# Side-chain replacements in a nanobody against nucleoside 2-deoxyribosyltransferase

Our target was nucleoside 2-deoxyribosyltransferase from Cladocopium goreaui.

Target sequence: MEPDEPQADDEAMPSAAPRPGRCHLLLSGRFNSERVNNYMKAVKRRLEERRIPAYMVQAQVGQSFAELAWIGLSRAKGMVAFCTSDYGAYTGAGYETFHELEYAHDHQLQIFPIRLCEEWPPAPQDNPRGTIQNKLVFKNGLAFIDDRQMNNAEGAADQIADSVTSSGILFN

Starting nanobody, numbered sequentially rather than by an antibody scheme: QVQLQESGGGLVQAGGSLRLSCAASGNIFSNNPNGWYRQAPGKEREFVAAIASETLKFYADSVKGRFTISRDNAKNTVYLQMNSLKPEDTAVYYCASEAREYWGQGTQVTVSS

Computed backbone of the complex, before any changes:
Amino acid sequence: MEPDEPQADDEAMPSAAPRPGRCHLLLSGRFNSERVNNYMKAVKRRLEERRIPAYMVQAQVGQSFAELAWIGLSRAKGMVAFCTSDYGAYTGAGYETFHELEYAHDHQLQIFPIRLCEEWPPAPQDNPRGTIQNKLVFKNGLAFIDDRQMNNAEGAADQIADSVTSSGILFN
Amino acid sequence: QVQLQESGGGLVQAGGSLRLSCAASGNIFSNNPNGWYRQAPGKEREFVAAIASETLKFYADSVKGRFTISRDNAKNTVYLQMNSLKPEDTAVYYCASEAREYWGQGTQVTVSS
Repeated sequence: MEPDEPQADDEAMPSAAPRPGRCHLLLSGRFNSERVNNYMKAVKRRLEERRIPAYMVQAQVGQSFAELAWIGLSRAKGMVAFCTSDYGAYTGAGYETFHELEYAHDHQLQIFPIRLCEEWPPAPQDNPRGTIQNKLVFKNGLAFIDDRQMNNAEGAADQIADSVTSSGILFN
Repeated sequence: QVQLQESGGGLVQAGGSLRLSCAASGNIFSNNPNGWYRQAPGKEREFVAAIASETLKFYADSVKGRFTISRDNAKNTVYLQMNSLKPEDTAVYYCASEAREYWGQGTQVTVSS
């Protein structure tokens, strides 16, 4: 049985080691294709290799998707927006990317857009509110990472990590 | 210090309704009450509902359609309207801050059959 933590070799830490409040970049995107899902996972893996915690909502058997989505959103220090052409579209599933984007914008979280579509900002045809929210956030001077061919997840993640380091966003 | 205080619990017959309230006191910055969890005897604490905005609310599957979460920003208070209560809703209900750094002491809800 392993001990809960090595006690003799640890760095000095405050005795009230906190349950951290906001502790990751939320990966916001559509989970509607294997290609996009794999791209998001590759970005997540590379961010974690760069020691940047990244959260992608992935419910396993027995887990509440609603709780995992809430944890991801409520603990985010920033958000990576995987901007496919249908970013912000209605899905009917209850957890919509345009709501996540609205939350991040209203809470002044730093937002890292990855452009994965030709039309910029994305303008989902079936959701004018999602189109308006995308325009509000992405059109007004927010720089994006261009990976429209969806083939350089590591480069996109590295640009995010470099930006995180230079901006002083700290993760506990 | 932020303190969260639940109220509105009690004993109710199955099919009845209760409204829980959670108010924050103390220094209030980004630690507003935003969600509800519950714990039945001998079980782990489980998620019930959370509110991120008026248009973005989260519910456990077991309470969808019966419970409604809302928030009064002026009072820094979160409400849980619980309708069509069932004996399996019996638990201590806890409110939590947005990042779940702070928890209330809990309020007992008992639903008799």

The structures and binding effects all came from computation, not from experiment.

## A52K

Let's take the starting nanobody as our baseline, meaning the best design so far. The first mutant carried A52K in CDR2, where the binder's small alanine rested against target Y103.

The modelled interaction got weaker. The lysine reached target W70 and L73 and hydrogen-bonded to Y103, but the binder shifted, and its T55 lost hydrogen bonds to target H99 and E102. A long, charged side chain may have been hard to accommodate in this largely nonpolar spot.

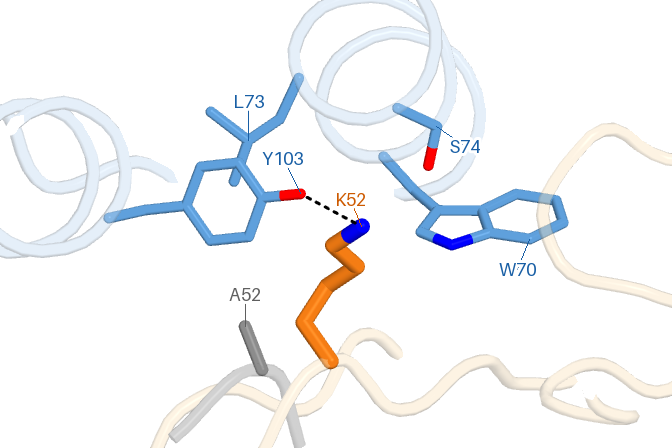
A52K is shown with the old side chain in gray, the new one in orange, and target W70, L73, S74 and Y103 in blue. Throughout, dashed lines are the polar contacts of just the one model drawn; some don't hold up in repeat predictions, and the text doesn't count them.

## T55E and F58G

This mutant combined two CDR2 replacements, T55E and F58G. Binder T55 had hydrogen-bonded to target H99 and E102, while F58 lay against A66, A69 and W70 on a target helix.

The pair was strongly disfavored by the calculation, which found no reliable bound arrangement. Glycine removed an aromatic ring, and glutamate may have repelled target E102, but we couldn't separate the two effects.

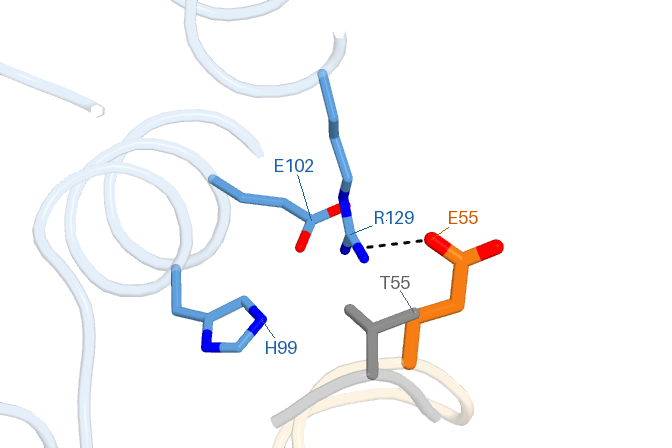
T55E is shown with target H99, E102 and R129.

## L56K

Next came L56K, at a CDR2 leucine that touched target L73 and H99.

It was predicted to diminish binding sharply. The lysine kept the H99 contact and hydrogen-bonded to the backbone of target G94, but let go of L73. The binder also moved, losing both T55 hydrogen bonds and the one from its Y37 to target E67. One new polar contact was apparently poor compensation.

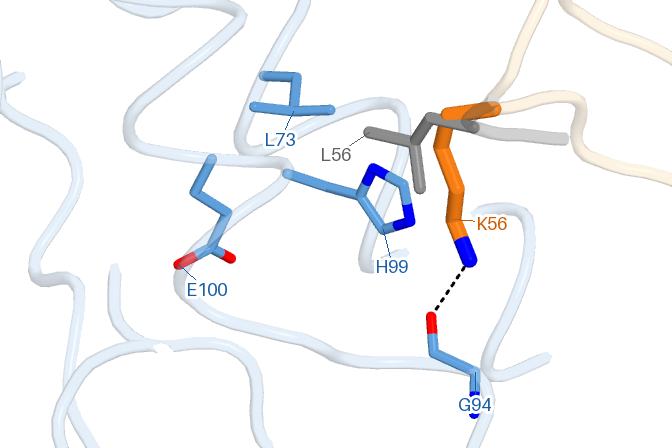
L56K appears beside target L73, G94, H99 and E100.

## A52L

With A52L, the binder alanine beside target Y103 became a branched, nonpolar residue.

Predicted binding was essentially unchanged, so the baseline stayed. Leucine added contacts with target W70 and L73, and in the adjusted pose binder Y37 hydrogen-bonded to W70. The site seemed to tolerate leucine, but notice that extra contacts brought no clear advantage.

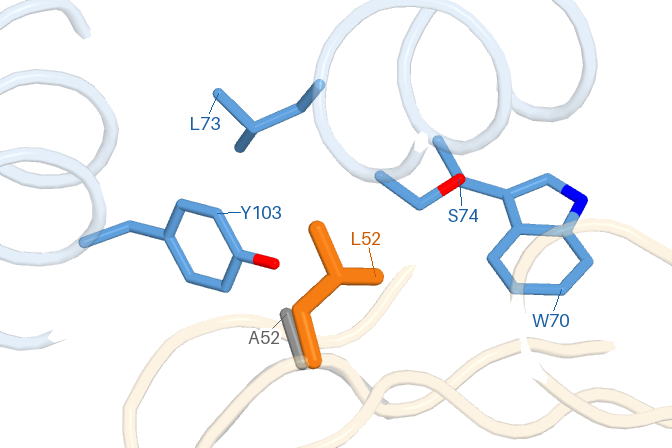
A52L is shown with target W70, L73, S74 and Y103, with the old binder laid onto the new pose.

## A52K and R100K

Here A52K was paired with R100K in CDR3. The binder's alanine had touched target Y103, and its arginine had leaned on target I71, near the similarly charged R75.

Together they were expected to hurt binding badly, and no dependable pose emerged. The setback exceeded that of A52K alone, hinting that the arginine mattered in this background, though we had no contacts to show why.

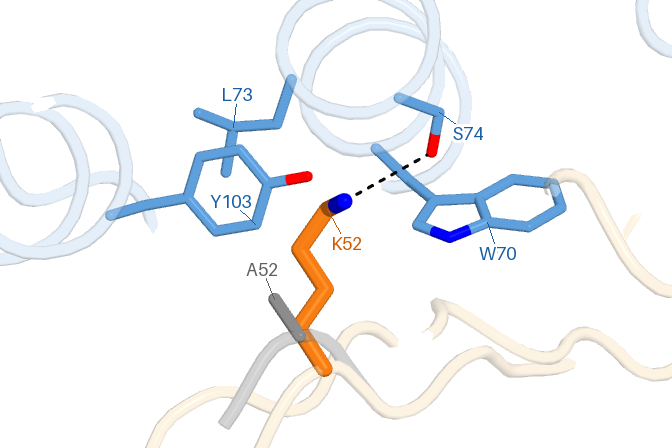
A52K from this double mutant is drawn with target W70, L73, S74 and Y103.

## A52F

What about an aromatic ring next to target Y103? A52F put one in place of the binder's alanine.

The calculation disfavored it. The ring met target W70, L73, S74 and Y103, and binder E101 reached target P20. But the pose changed, binder T55 lost both hydrogen bonds, and F58 came away from target W70. Perhaps this position could absorb a leucine, while a rigid ring or a long lysine displaced too much of CDR2.

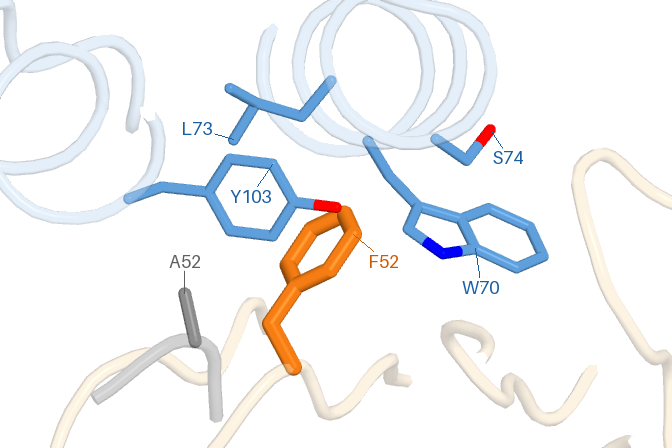
A52F is shown among target W70, L73, S74 and Y103.

## A50Y and L56Y

A50Y and L56Y brought two tyrosines into CDR2. Binder A50 had sat against target W70, and L56 against target L73 and H99.

The modelled interaction got much weaker, and the binder couldn't be placed with confidence. Crowding between the new Y50 and target W70 was a plausible cause, but neither tyrosine was tried alone.

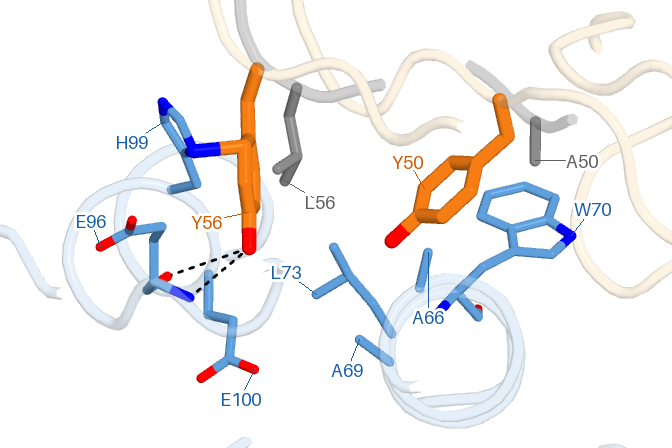
L56Y and A50Y are drawn with target A66, A69, W70, L73, E96, H99 and E100.

## R100W and E101M

Over in CDR3, R100W and E101M removed two charges. Binder R100 had contacted target I71 close to R75, while E101 only grazed target R19.

The pair was expected neither to help nor to hurt appreciably, and it wasn't kept. The tryptophan lay against target W70 and I71, and the methionine merely brushed target R19, P20 and G21. You might expect a gain from removing a positive charge near R75, and the contacts didn't explain its absence.

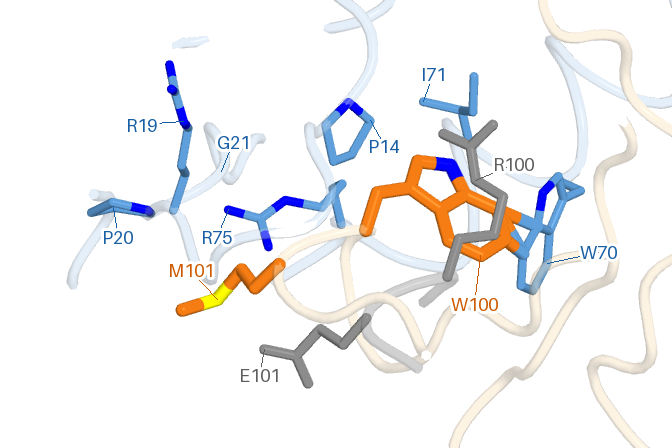
R100W and E101M appear with target P14, R19, P20, G21, W70, I71 and R75.

## T55N and F58Y

T55N and F58Y changed the binder threonine bonded to target H99 and E102, and the phenylalanine covering target A66, A69 and W70.

The modelled interaction stayed about level, leaving the starting nanobody as the baseline. Tyrosine kept the ring's contacts, while asparagine only skimmed target H99 and R129. This suggested that the threonine's hydrogen bonds were dispensable, unless the tyrosine made up for them.

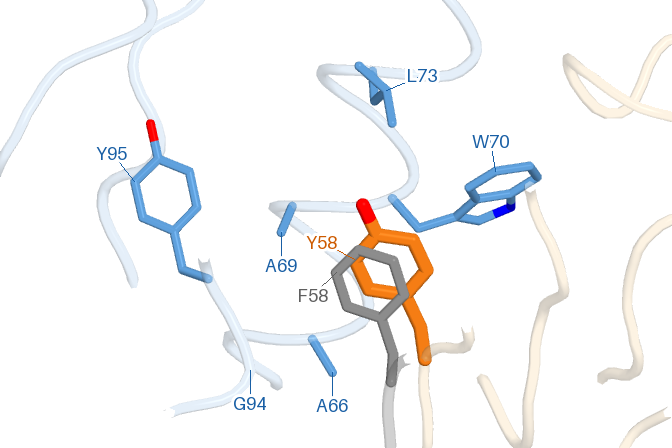
F58Y is shown with target A66, A69, W70, L73, G94 and Y95.

## F58E

F58E put a carboxylate where that same binder ring met target A66, A69 and W70.

This replacement was predicted to diminish binding severely, and it gave no trustworthy pose. Two alanines and a tryptophan offer little to stabilize a buried charge, so the patch probably needed a hydrophobic partner.

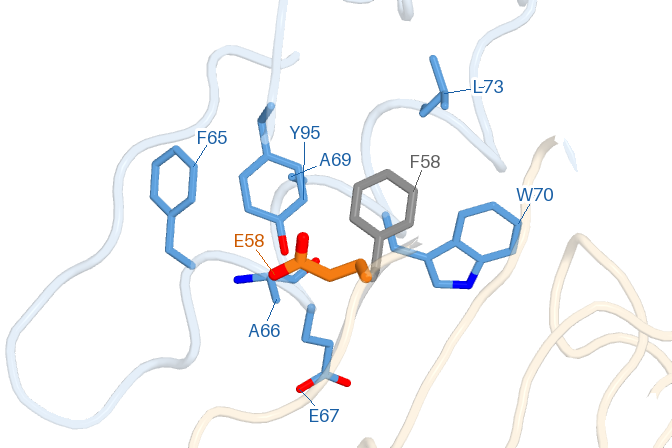
F58E, laid onto the earlier design's pose, is shown with target F65, A66, E67, A69, W70, L73 and Y95.

## L56F

L56F exchanged the binder leucine touching target L73 and H99 for phenylalanine.

The modelled interaction got stronger, and this mutant became the baseline. The ring kept both contacts and extended to target Y95 and E100, although the pose shifted and binder T55 lost its bond to target E102. A broader nonpolar surface likely filled this site better than leucine, without the charge that lysine had brought.

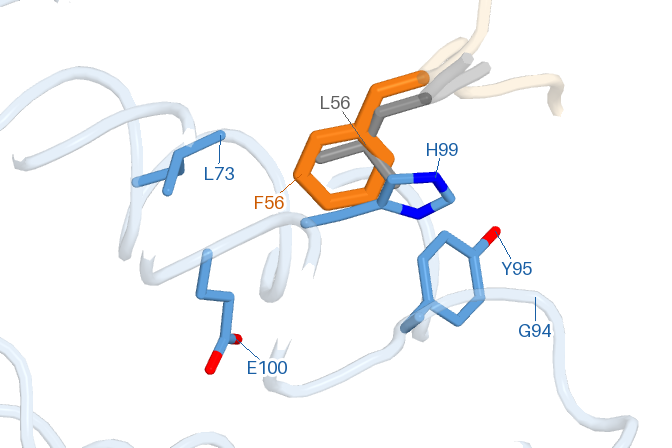
L56F is drawn with target L73, G94, Y95, H99 and E100.

## E98D and A99S

On top of L56F came E98D and A99S in CDR3. Binder E98 had touched target S74 and hydrogen-bonded to Y103, while A99 hardly reached target S74 and R75.

The pair was predicted to boost binding, and both replacements joined the baseline. D98 rested on target W70 and made a backbone hydrogen bond with S74, and S99 made one with target R75. Binder F47 also regained contact with target W70. The loop may have settled more snugly along the helix, though neither replacement could be credited alone.

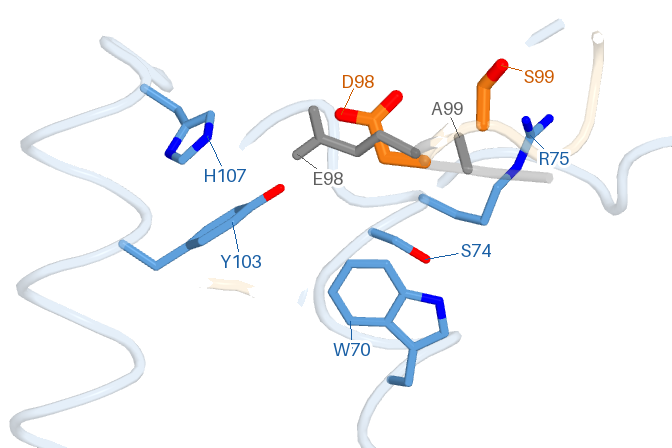
E98D and A99S appear with target W70, S74, R75, Y103 and H107.

## D98I

D98I then replaced the binder's new aspartate, which contacted target W70 and bonded with S74.

It was expected to hurt binding greatly. Isoleucine still touched W70, but the backbone hydrogen bond with S74 was gone. Its bulky, branched side chain may have kept the loop from the geometry that bond required.

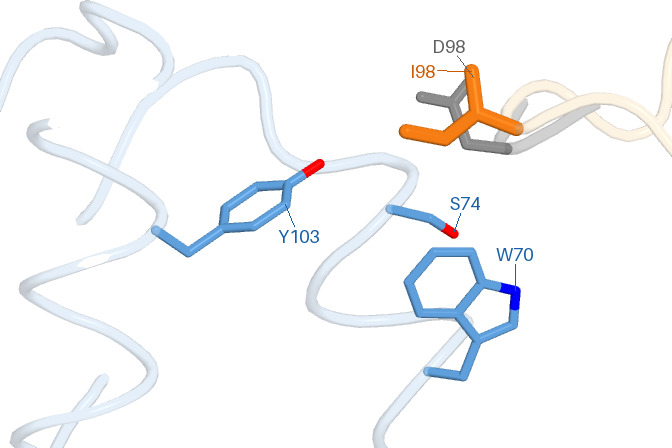
D98I is shown beside target W70, S74 and Y103.

## N34M and D98I

From the same baseline, this mutant combined N34M in CDR1 with D98I. Both old binder residues had touched target W70, and the aspartate had also bonded with target S74.

The calculation heavily disfavored the combination. Methionine scarcely reached W70, and isoleucine scarcely reached S74. Binder P33 picked up contacts with target W70 and Y103, but these apparently couldn't offset the losses. Since D98I alone had already caused a large predicted drop, the effect of N34M remained unclear.

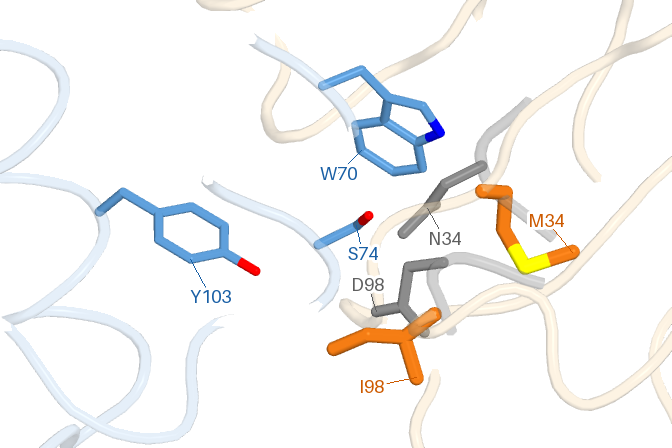
D98I and N34M are drawn with target W70, S74 and Y103.

## F58L

F58L put leucine in place of the binder ring, which in this baseline spanned target A66, A69, W70, L73 and Y95.

The modelled interaction got weaker, and the replacement was dropped. In a shifted pose, leucine held on to target A66, W70 and Y95 but missed A69 and L73. Being hydrophobic seemed to be only part of the requirement, with the ring's breadth mattering too.

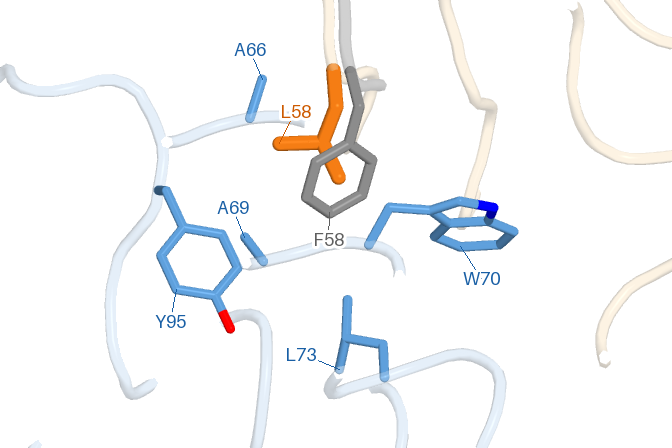
F58L appears with target A66, A69, W70, L73 and Y95.

## L56F, E98D and A99S together

The best design overall carried L56F, E98D and A99S. The calculation favored it over the starting nanobody, with moderate confidence in its predicted interface.

Final sequence: QVQLQESGGGLVQAGGSLRLSCAASGNIFSNNPNGWYRQAPGKEREFVAAIASETFKFYADSVKGRFTISRDNAKNTVYLQMNSLKPEDTAVYYCASDSREYWGQGTQVTVSS

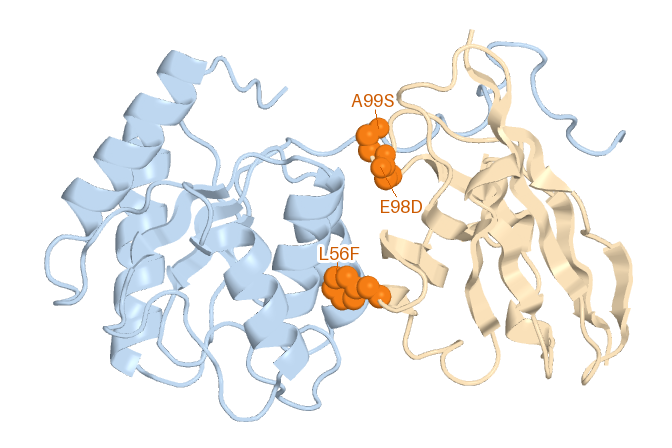
The whole final complex is shown with the target in pale blue, the binder in pale orange, and the L56F, E98D and A99S side chains as orange spheres.

So what did this target want from a binder? The predictions favored covering the helix around target W70, which was contacted by binder N34, F47, A50, F58 and D98. In CDR2, they favored phenylalanine at 56, facing target L73, Y95 and H99, and an aromatic ring at 58. At binder position 52, alanine was enough and leucine was tolerated. In CDR3, they favored the short, polar pair D98 and S99, with backbone hydrogen bonds to target S74 and R75.

On the binder, the predictions argued against lysine at 52 or 56, phenylalanine at 52, isoleucine at 98, and any loss of the ring at 58, especially to glutamate. They also disfavored tyrosines at 50 and 56 together. Extra contacts at one position didn't guarantee stronger predicted binding, so judge each replacement by what happens across the whole interface.